Designing a minibinder for 7,8-dihydroneopterin aldolase

The target is 7,8-dihydroneopterin aldolase from Chitinophagaceae: MLKIELHNLWFHAHHGLYEEEKVLGGNFNMDITLFYQPRGIPNQISDTVDYSAVYALVKNRMTKPEPLLETLVMNICNEILEKFSIAEEITVSIKKTTPPIIGFTGSVSVTYTTNRKAGI

The starting binder is: QYTPEQIERMLQILINFAESMDGSEVVEELSSERSDELTRRRVRLASGRDVDVELILAGPLTGRITIH

The two are predicted to dock like this:
């Protein structure tokens, strides 16, 4: 099993239920973990999952506003599984760093894990 | 058990992906660390962004790209 990790991906996007979020947007940090079974030791780009293709898929999805972070992260995981058939397990974590909540100084995150055997 | 040549090839694959994700080429190696369980390289891209590429050999073979 080979693990692929993309760390510290930053996006400005308009996800959320609050009007301020829909209009002004917010900053989101994302980490992606993907597991697959390689057929051998990778020695060229075609022997592994294309990290930049995964990034492009996620970047495109982040441009489409979603009210709930839970829905967003689940849709991203499912889209990666659908697009990358060799992927066996996906974990995506999204952190909203500036929620528009008066007096709140923390952050909010959602993490979702799914695999190809889901529903068996 | 990976040879130094296999490790370097896999690191170069990760660097190529980081360049593709960022849209610019590596212009400088900032640091390099190697042990039996980890090989890490920090590089600067022409965009001015720094990226860590790592091969983690403890547990499942892991390729990691961290954008700064």
């Amino acid at each position: 099993m080979l693990k692929i990790e993309l760390h510290n991906l930053w996006f400005h996007a308009h996800h959320g239920l609050y009007e301020e979020e829909k209009v002004l947007g917010g900053n989101f940090n994302m980490d992606i973990t993907l597991f697959y079974q390689p057929r051998g030791i990778p020695n060229q780009i075609s022997d592994t999952v294309d990290y930049s293709a995964v990034y492009a898929l996620v970047k495109n999805r982040m441009t489409k506003p979603e009210p709930l972070l839970e829905t967003l992260v689940m849709n991203i995981c499912n889209e990666i599984l659908e697009k990358f058939s060799i992927a066996e397990e996906i974990t995506v974590s999204i952190k909203k760093t500036t929620p528009p909540i008066i007096g709140f100084t923390g952050s909010v995150s959602v993490t979702y894990t799914t695999n190809r055997k889901a529903g068996i | 058990q990976y040879t130094p040549e296999q490790i370097e090839r896999m690191l170069q694959i990760l660097i190529n992906f980081a360049e593709s994700m960022d849209g610019s080429e590596v212009v400088e190696e900032l640091s390099s660390e190697r042990s039996d369980e980890l090989t890490r390289r920090r590089v600067r891209l022409a965009s001015g962004r720094d990226v860590d590429v790592e091969l983690i050999l403890a547990g499942p073979l892991t390729g990691r790209i961290t954008i700064h």

All structures and effects on binding described here are computed predictions, not laboratory measurements.

Round 1 changes the binder's arginine 9 to threonine and arginine 64 to glutamine. Arg9, on the first helix, rests against target Asn43, while Arg64, on the fourth strand, touches target His7 and forms a salt bridge with Glu5. The calculation strongly disfavors the pair and finds no reliable placement for the binder. Losing the charge pairing may contribute.

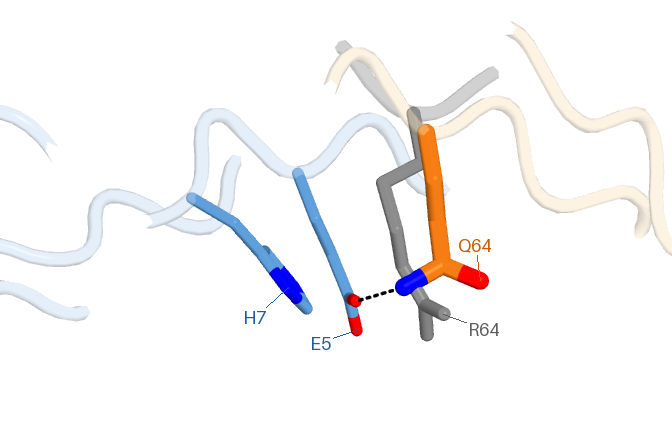
Arginine 64 to glutamine beside target Glu5 and His7, with the old side chain gray, the new one orange and target residues blue. Each close-up shows one of several predicted models, with close polar atoms joined by dashes; the text follows the consensus of the predictions, so the two can differ.

Round 2 takes threonine 62 to serine and threonine 66 to asparagine on the binder's fourth strand. The first lies against target Lys3 and Glu5, the second against His7. The variant ranks far worse than the parent, still the starting design, and its position is uncertain. Beta-branched threonine suits a strand, so removing both may loosen the edge that pairs with the target.

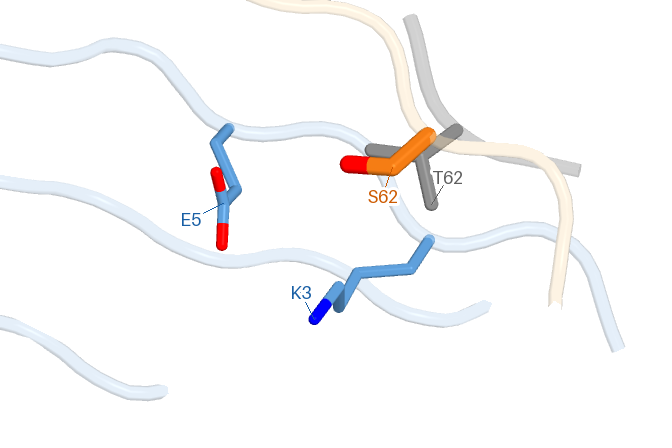
Threonine 62 to serine, with target Lys3 and Glu5.

In round 3, the replacements are tyrosine 2 to valine, at a loop contact with target Ile41, and arginine 64 to threonine, at the salt bridge. Together they are expected to hurt. No dependable complex emerges, so I can only suspect the smaller loop residue or the missing charge.

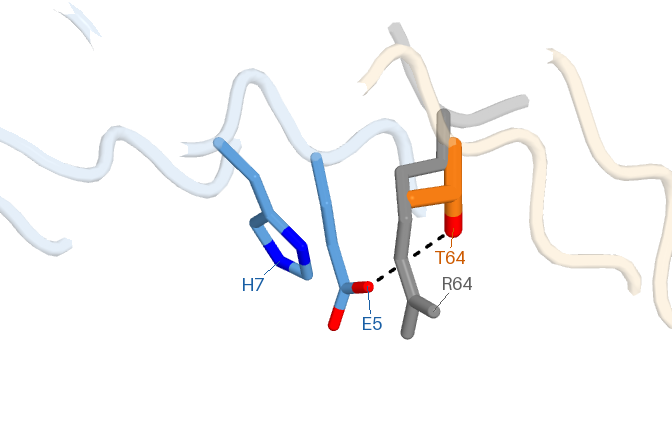
Arginine 64 to threonine, with target Glu5 and His7.

Round 4 changes phenylalanine 17 to leucine and isoleucine 65 to phenylalanine. Binder Phe17 reaches from the helix to target Ile45, Thr48, Asp50 and Tyr51. Binder Ile65 pairs with the backbone of target Glu5 and His7 and touches Leu6 and Tyr51. The combination is predicted to be very damaging, leaving the binding geometry unresolved. Since both original residues meet target Tyr51, reshaping them may spoil a shared hydrophobic cluster.

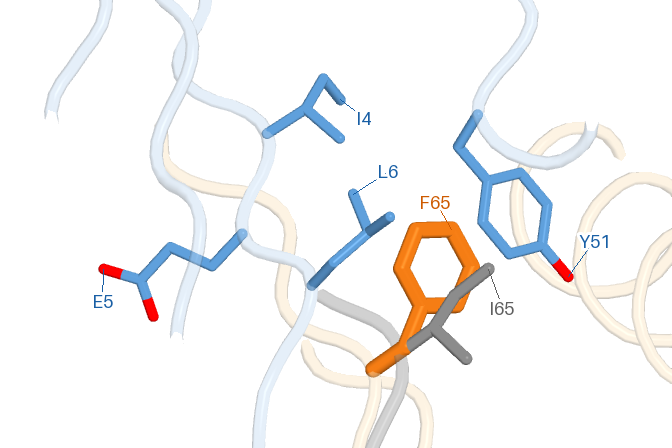
Isoleucine 65 to phenylalanine, with target Ile4, Glu5, Leu6 and Tyr51.

Round 5 tries isoleucine 13 to serine and phenylalanine 17 to glutamine. Binder Ile13 covers target Asn43, Gln44 and Ile45, sharing the last with its neighbor a helical turn away. This ranks much worse, with no convincing docking. Polar side chains probably strip the helix of a useful hydrophobic face.

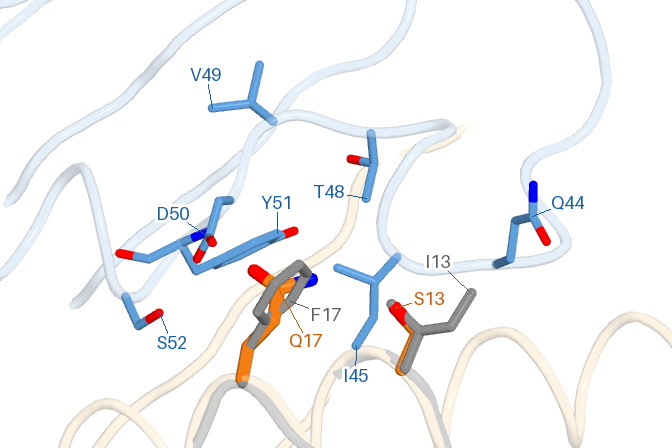
Phenylalanine 17 to glutamine and isoleucine 13 to serine, overlaid on the parent's pose near target Gln44, Ile45, Thr48 and Tyr51.

Round 6 makes the replacements phenylalanine 17 to isoleucine, facing target Ile45 and Tyr51, and arginine 64 to lysine, facing Glu5 and His7. The result is disfavored, and the binder cannot be placed with confidence. Hydrophobicity and charge are both preserved, which suggests that shape matters at one or both sites.

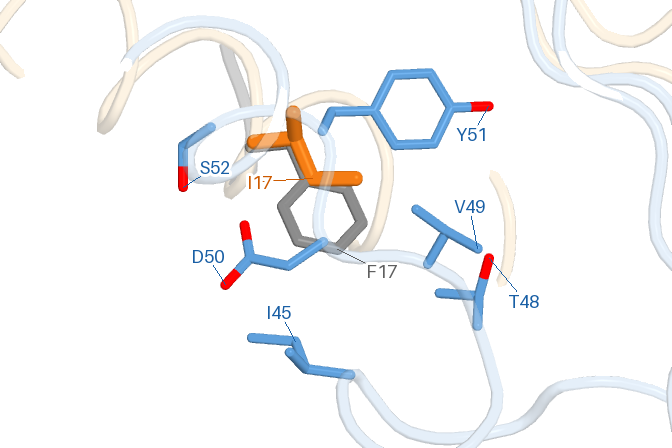
Phenylalanine 17 to isoleucine, overlaid on the parent's pose near target Ile45, Thr48, Asp50 and Tyr51.

Round 7 changes glycine 63 to serine and histidine 68 to glutamine. The backbone of binder Gly63 hydrogen-bonds to target Lys3, Glu5 and Tyr51, while the terminal histidine only grazes target Asn8. The calculation favors this variant, and it becomes the parent. Serine keeps the strand pairing and both packs against and hydrogen-bonds to target Tyr51, whereas glutamine stays peripheral. That makes serine the likelier contributor, though neither is tested alone.

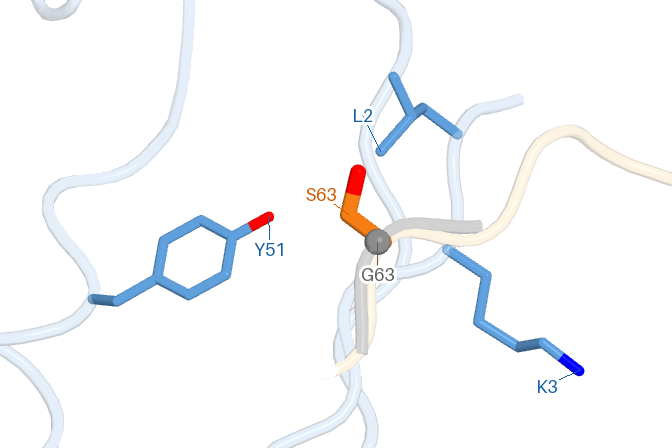
Glycine 63 to serine, with target Leu2, Lys3 and Tyr51.

Round 8 alters binder residues that both touch target Tyr51: phenylalanine 17 to glutamine and serine 63 to glutamine. This is expected to hurt badly. The binder adopts a different pose, its Gln17 skimming target His12, Asn27 and Thr98 and its Gln63 brushing target Leu24. The original site apparently accommodates this pair of long polar side chains poorly.

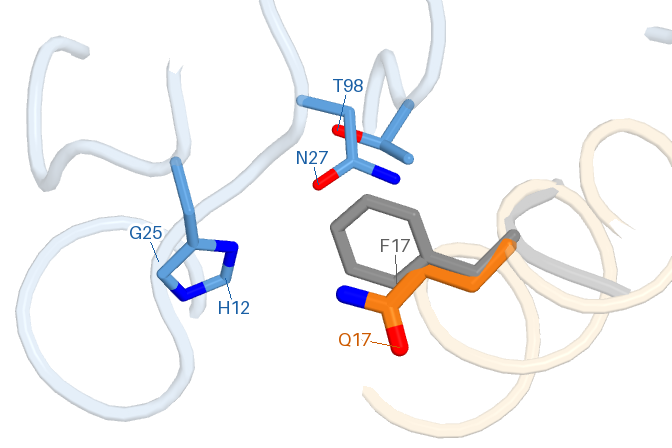
Phenylalanine 17 to glutamine, with the parent overlaid on the new pose near target His12, Gly25, Asn27 and Thr98.

Round 9 combines phenylalanine 17 to glutamine with methionine 21 to leucine. Binder Met21, further along the helix, contacts target Leu6, Ser52 and Tyr55. The design ranks far worse. Again the binder relocates, with its Gln17 loosely near target His12 and Asn27 and its Leu21 lacking a consistent partner. I infer that this stretch of helix helps fix the pose.

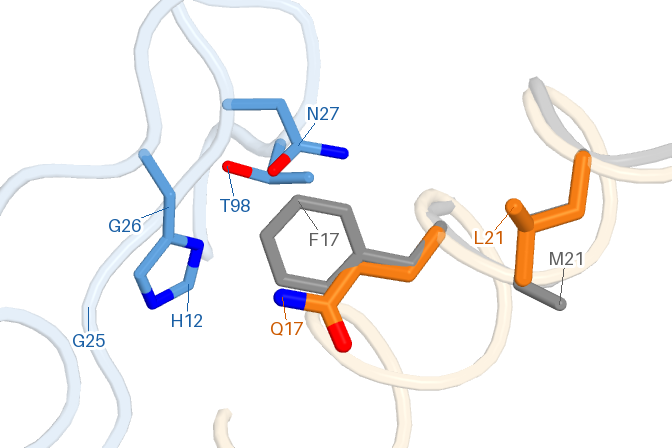
Phenylalanine 17 to glutamine and methionine 21 to leucine, with the parent overlaid on the new pose near target His12, Asn27 and Thr98.

Round 10 brings isoleucine 13 to methionine and isoleucine 67 to phenylalanine. In the parent, the former touches target Asn43 and Gln44, and the latter makes backbone hydrogen bonds to His7 and Asn8. The pair is predicted to be advantageous and is carried forward. Those contacts persist, while methionine adds target Pro42 and phenylalanine adds target Leu9. Either larger side chain could help by burying more nonpolar surface.

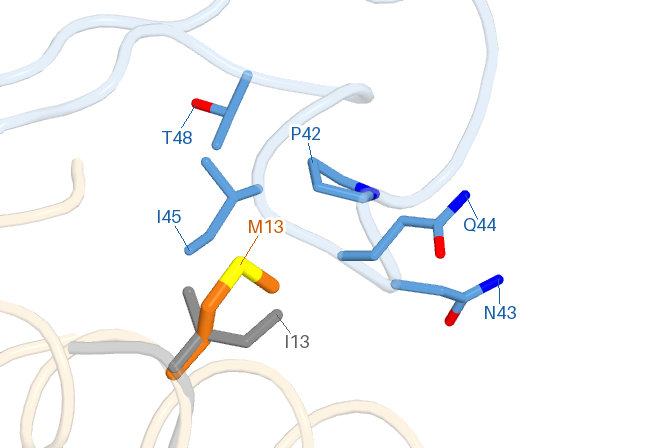
Isoleucine 13 to methionine, with target Pro42, Asn43, Gln44, Ile45 and Thr48.

Round 11 changes threonine 62 to asparagine and serine 63 to isoleucine, where the binder strand runs along target Lys3 and Glu5. The variant is heavily disfavored. Asparagine hydrogen-bonds to target Glu5, and isoleucine reaches target Leu2 with its backbone pairing intact, but binder Met13 and Phe17 lose target Pro42 and Thr48, respectively. Extra bulk at position 63 may nudge the helix away, or asparagine may weaken the strand.

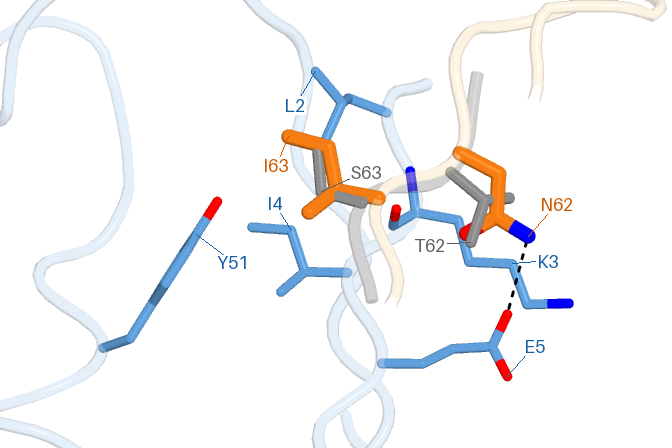
Serine 63 to isoleucine and threonine 62 to asparagine, with target Leu2, Lys3, Glu5 and Tyr51.

Round 12 pairs tyrosine 2 to arginine, beside target Ile41, with arginine 64 to threonine, over Glu5 and His7. It ranks worse. The new arginine still touches target Ile41, and threonine hydrogen-bonds to Glu5, but the salt bridge and the contact with His7 disappear. Binder Met10 and Met13 also let go of target Ile41 and Pro42. A short neutral residue may be a poor substitute for arginine's reach and charge.

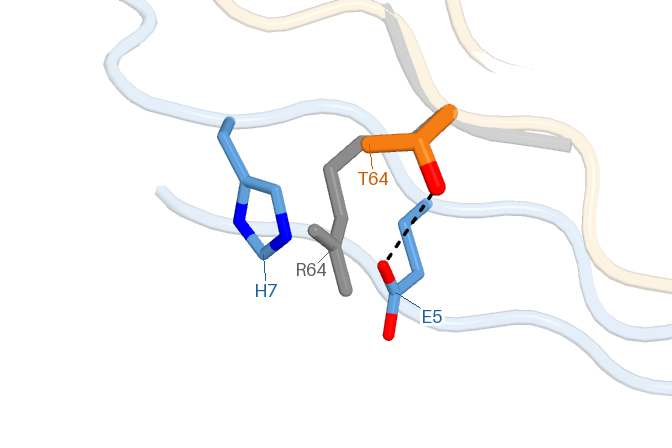
Arginine 64 to threonine, beside target Glu5 and His7.

Round 13 takes arginine 49 to phenylalanine and leucine 61 to tyrosine. Binder Arg49, on the third strand, scarcely meets target Asn8, while binder Leu61 sits against target Leu2 and pairs with the backbone of Lys3. These replacements are predicted to be damaging. Phenylalanine finds no lasting contact, tyrosine keeps the pairing but loses target Leu2, and binder Met10 leaves target Ile41. The lost leucine-to-leucine packing is a plausible cost.

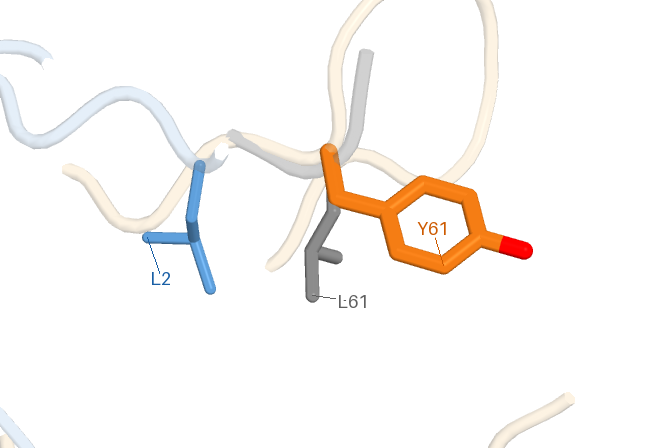
Leucine 61 to tyrosine, with target Leu2.

Round 14 changes tyrosine 2 to tryptophan and methionine 10 to phenylalanine, both at contacts with target Ile41. This is expected to help, and the variant becomes the parent. Tryptophan spans target Ile41 and Pro42, and phenylalanine settles against Pro42. Binder Met13 trades that proline for target Ile45 and Thr48, while binder Arg64 loses target His7. Aromatic rings often pack well on proline, which may explain the gain.

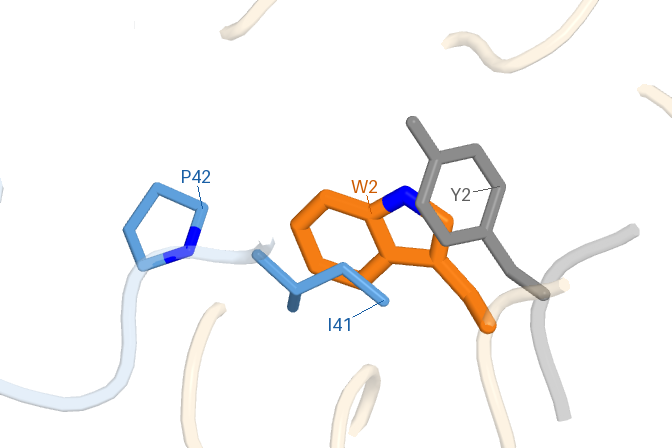
Tyrosine 2 to tryptophan, with target Ile41 and Pro42.

In round 15, threonine 66 to isoleucine accompanies phenylalanine 67 to isoleucine. The old side chains lie against target His7 and Leu9, respectively. The calculation disfavors the change. The histidine contact and backbone hydrogen bonds survive, but the packing on target Leu9 goes, supporting the idea that the ring at position 67 is useful.

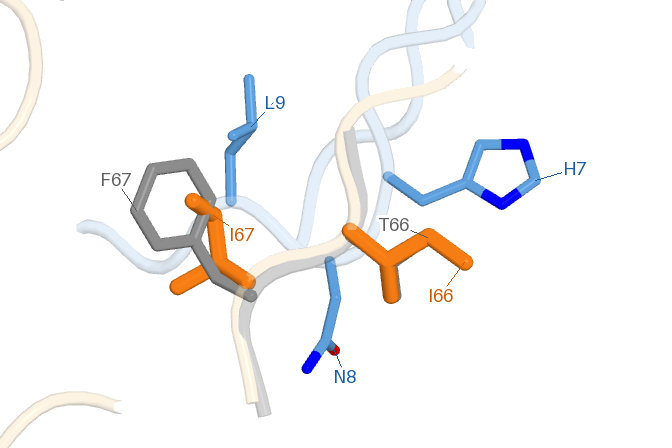
Phenylalanine 67 to isoleucine and threonine 66 to isoleucine, with target His7, Asn8 and Leu9.

Round 16 tries tryptophan 2 to valine, over target Ile41 and Pro42, and isoleucine 65 to histidine, against Leu6 and Tyr51. The variant ranks worse. Valine retains only target Ile41, although histidine keeps its predecessor's partners and binder Phe10 and Met13 gain contacts. The contacts alone do not settle the cause, but less loop coverage or a polar ring in a hydrophobic spot could be responsible.

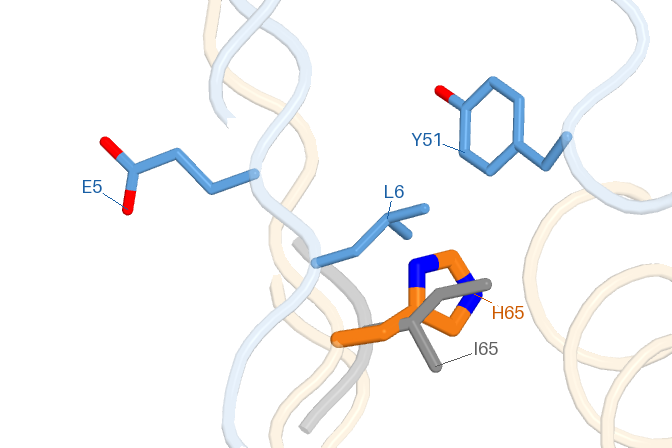
Isoleucine 65 to histidine, with target Glu5, Leu6 and Tyr51.

Round 17 changes leucine 61 to tyrosine, next to target Leu2, and threonine 66 to arginine, next to His7. The pair is expected to hurt. Arginine adds a hydrogen bond to target His7, but tyrosine again loses Leu2. As in round 13, leucine seems to fit this end of the strand better.

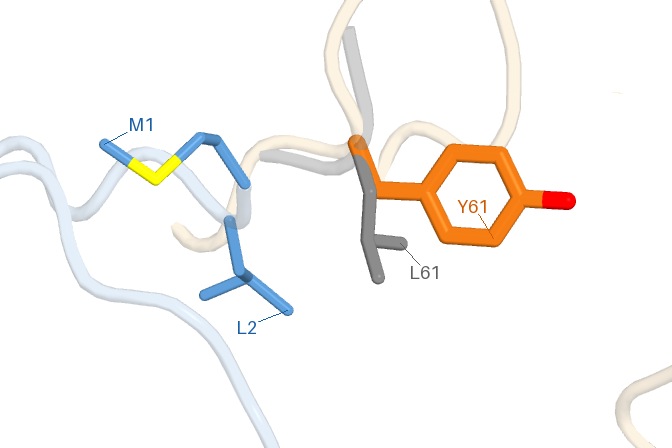
Leucine 61 to tyrosine, with target Met1 and Leu2.

Round 18 makes the replacements tryptophan 2 to phenylalanine, at target Ile41 and Pro42, and phenylalanine 17 to glutamine, at Ile45, Asp50 and Tyr51. They are predicted to be severely damaging. The smaller ring loses target Pro42, while glutamine keeps target Ile45 and Tyr51, loses Asp50 and hydrogen-bonds to Ser52. That bond probably cannot repay the loss of aromatic packing.

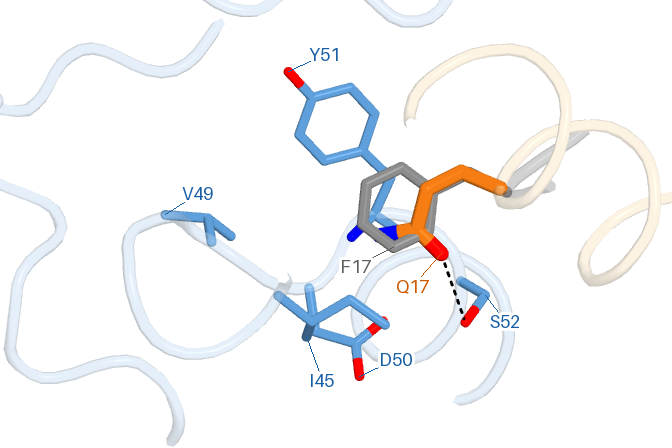
Phenylalanine 17 to glutamine, with target Ile45, Val49, Asp50, Tyr51 and Ser52.

The best design comes from round 14, ranks far better than the start and has a confidently predicted interface. It carries tyrosine 2 to tryptophan, methionine 10 to phenylalanine, isoleucine 13 to methionine, glycine 63 to serine, isoleucine 67 to phenylalanine and histidine 68 to glutamine.

Its sequence is: QWTPEQIERFLQMLINFAESMDGSEVVEELSSERSDELTRRRVRLASGRDVDVELILAGPLTSRITFQ

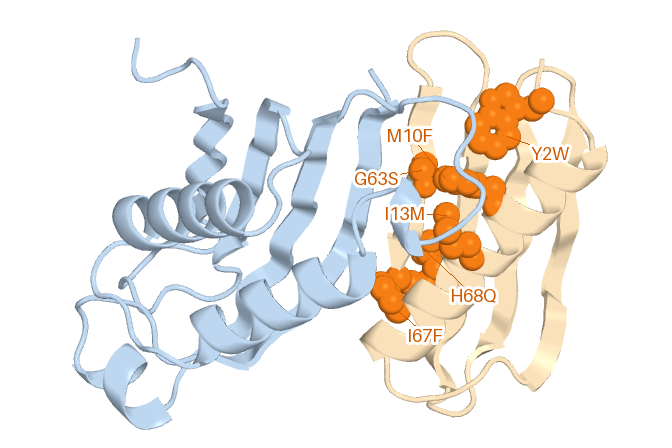
The whole final complex, with the target pale blue, the binder pale orange and side chains that differ from the start as orange spheres.

The predictions favor a binder that pairs a strand with target Lys3 through His7 and lays a hydrophobic helix across Ile45 and Tyr51. Because replacements come in pairs, individual preferences remain inferences. Along the binder strand, they point to leucine at 61 for target Leu2, strand-friendly threonines at 62 and 66, a small serine at 63 for target Tyr51, arginine at 64 for Glu5, isoleucine at 65 for Leu6 and Tyr51, and phenylalanine at 67 for Leu9.

On the helix side, they favor keeping binder Phe17, since every variant lacking it ranks worse, flanked by flexible nonpolar methionines at 13 and 21. Large aromatics at binder positions 2 and 10 suit the target loop at Ile41 and Pro42. The calculations argue against polar residues at binder positions 17 and 65, bulk at 63, tyrosine at 61, and giving up nonpolar packing or the salt bridge for a new hydrogen bond.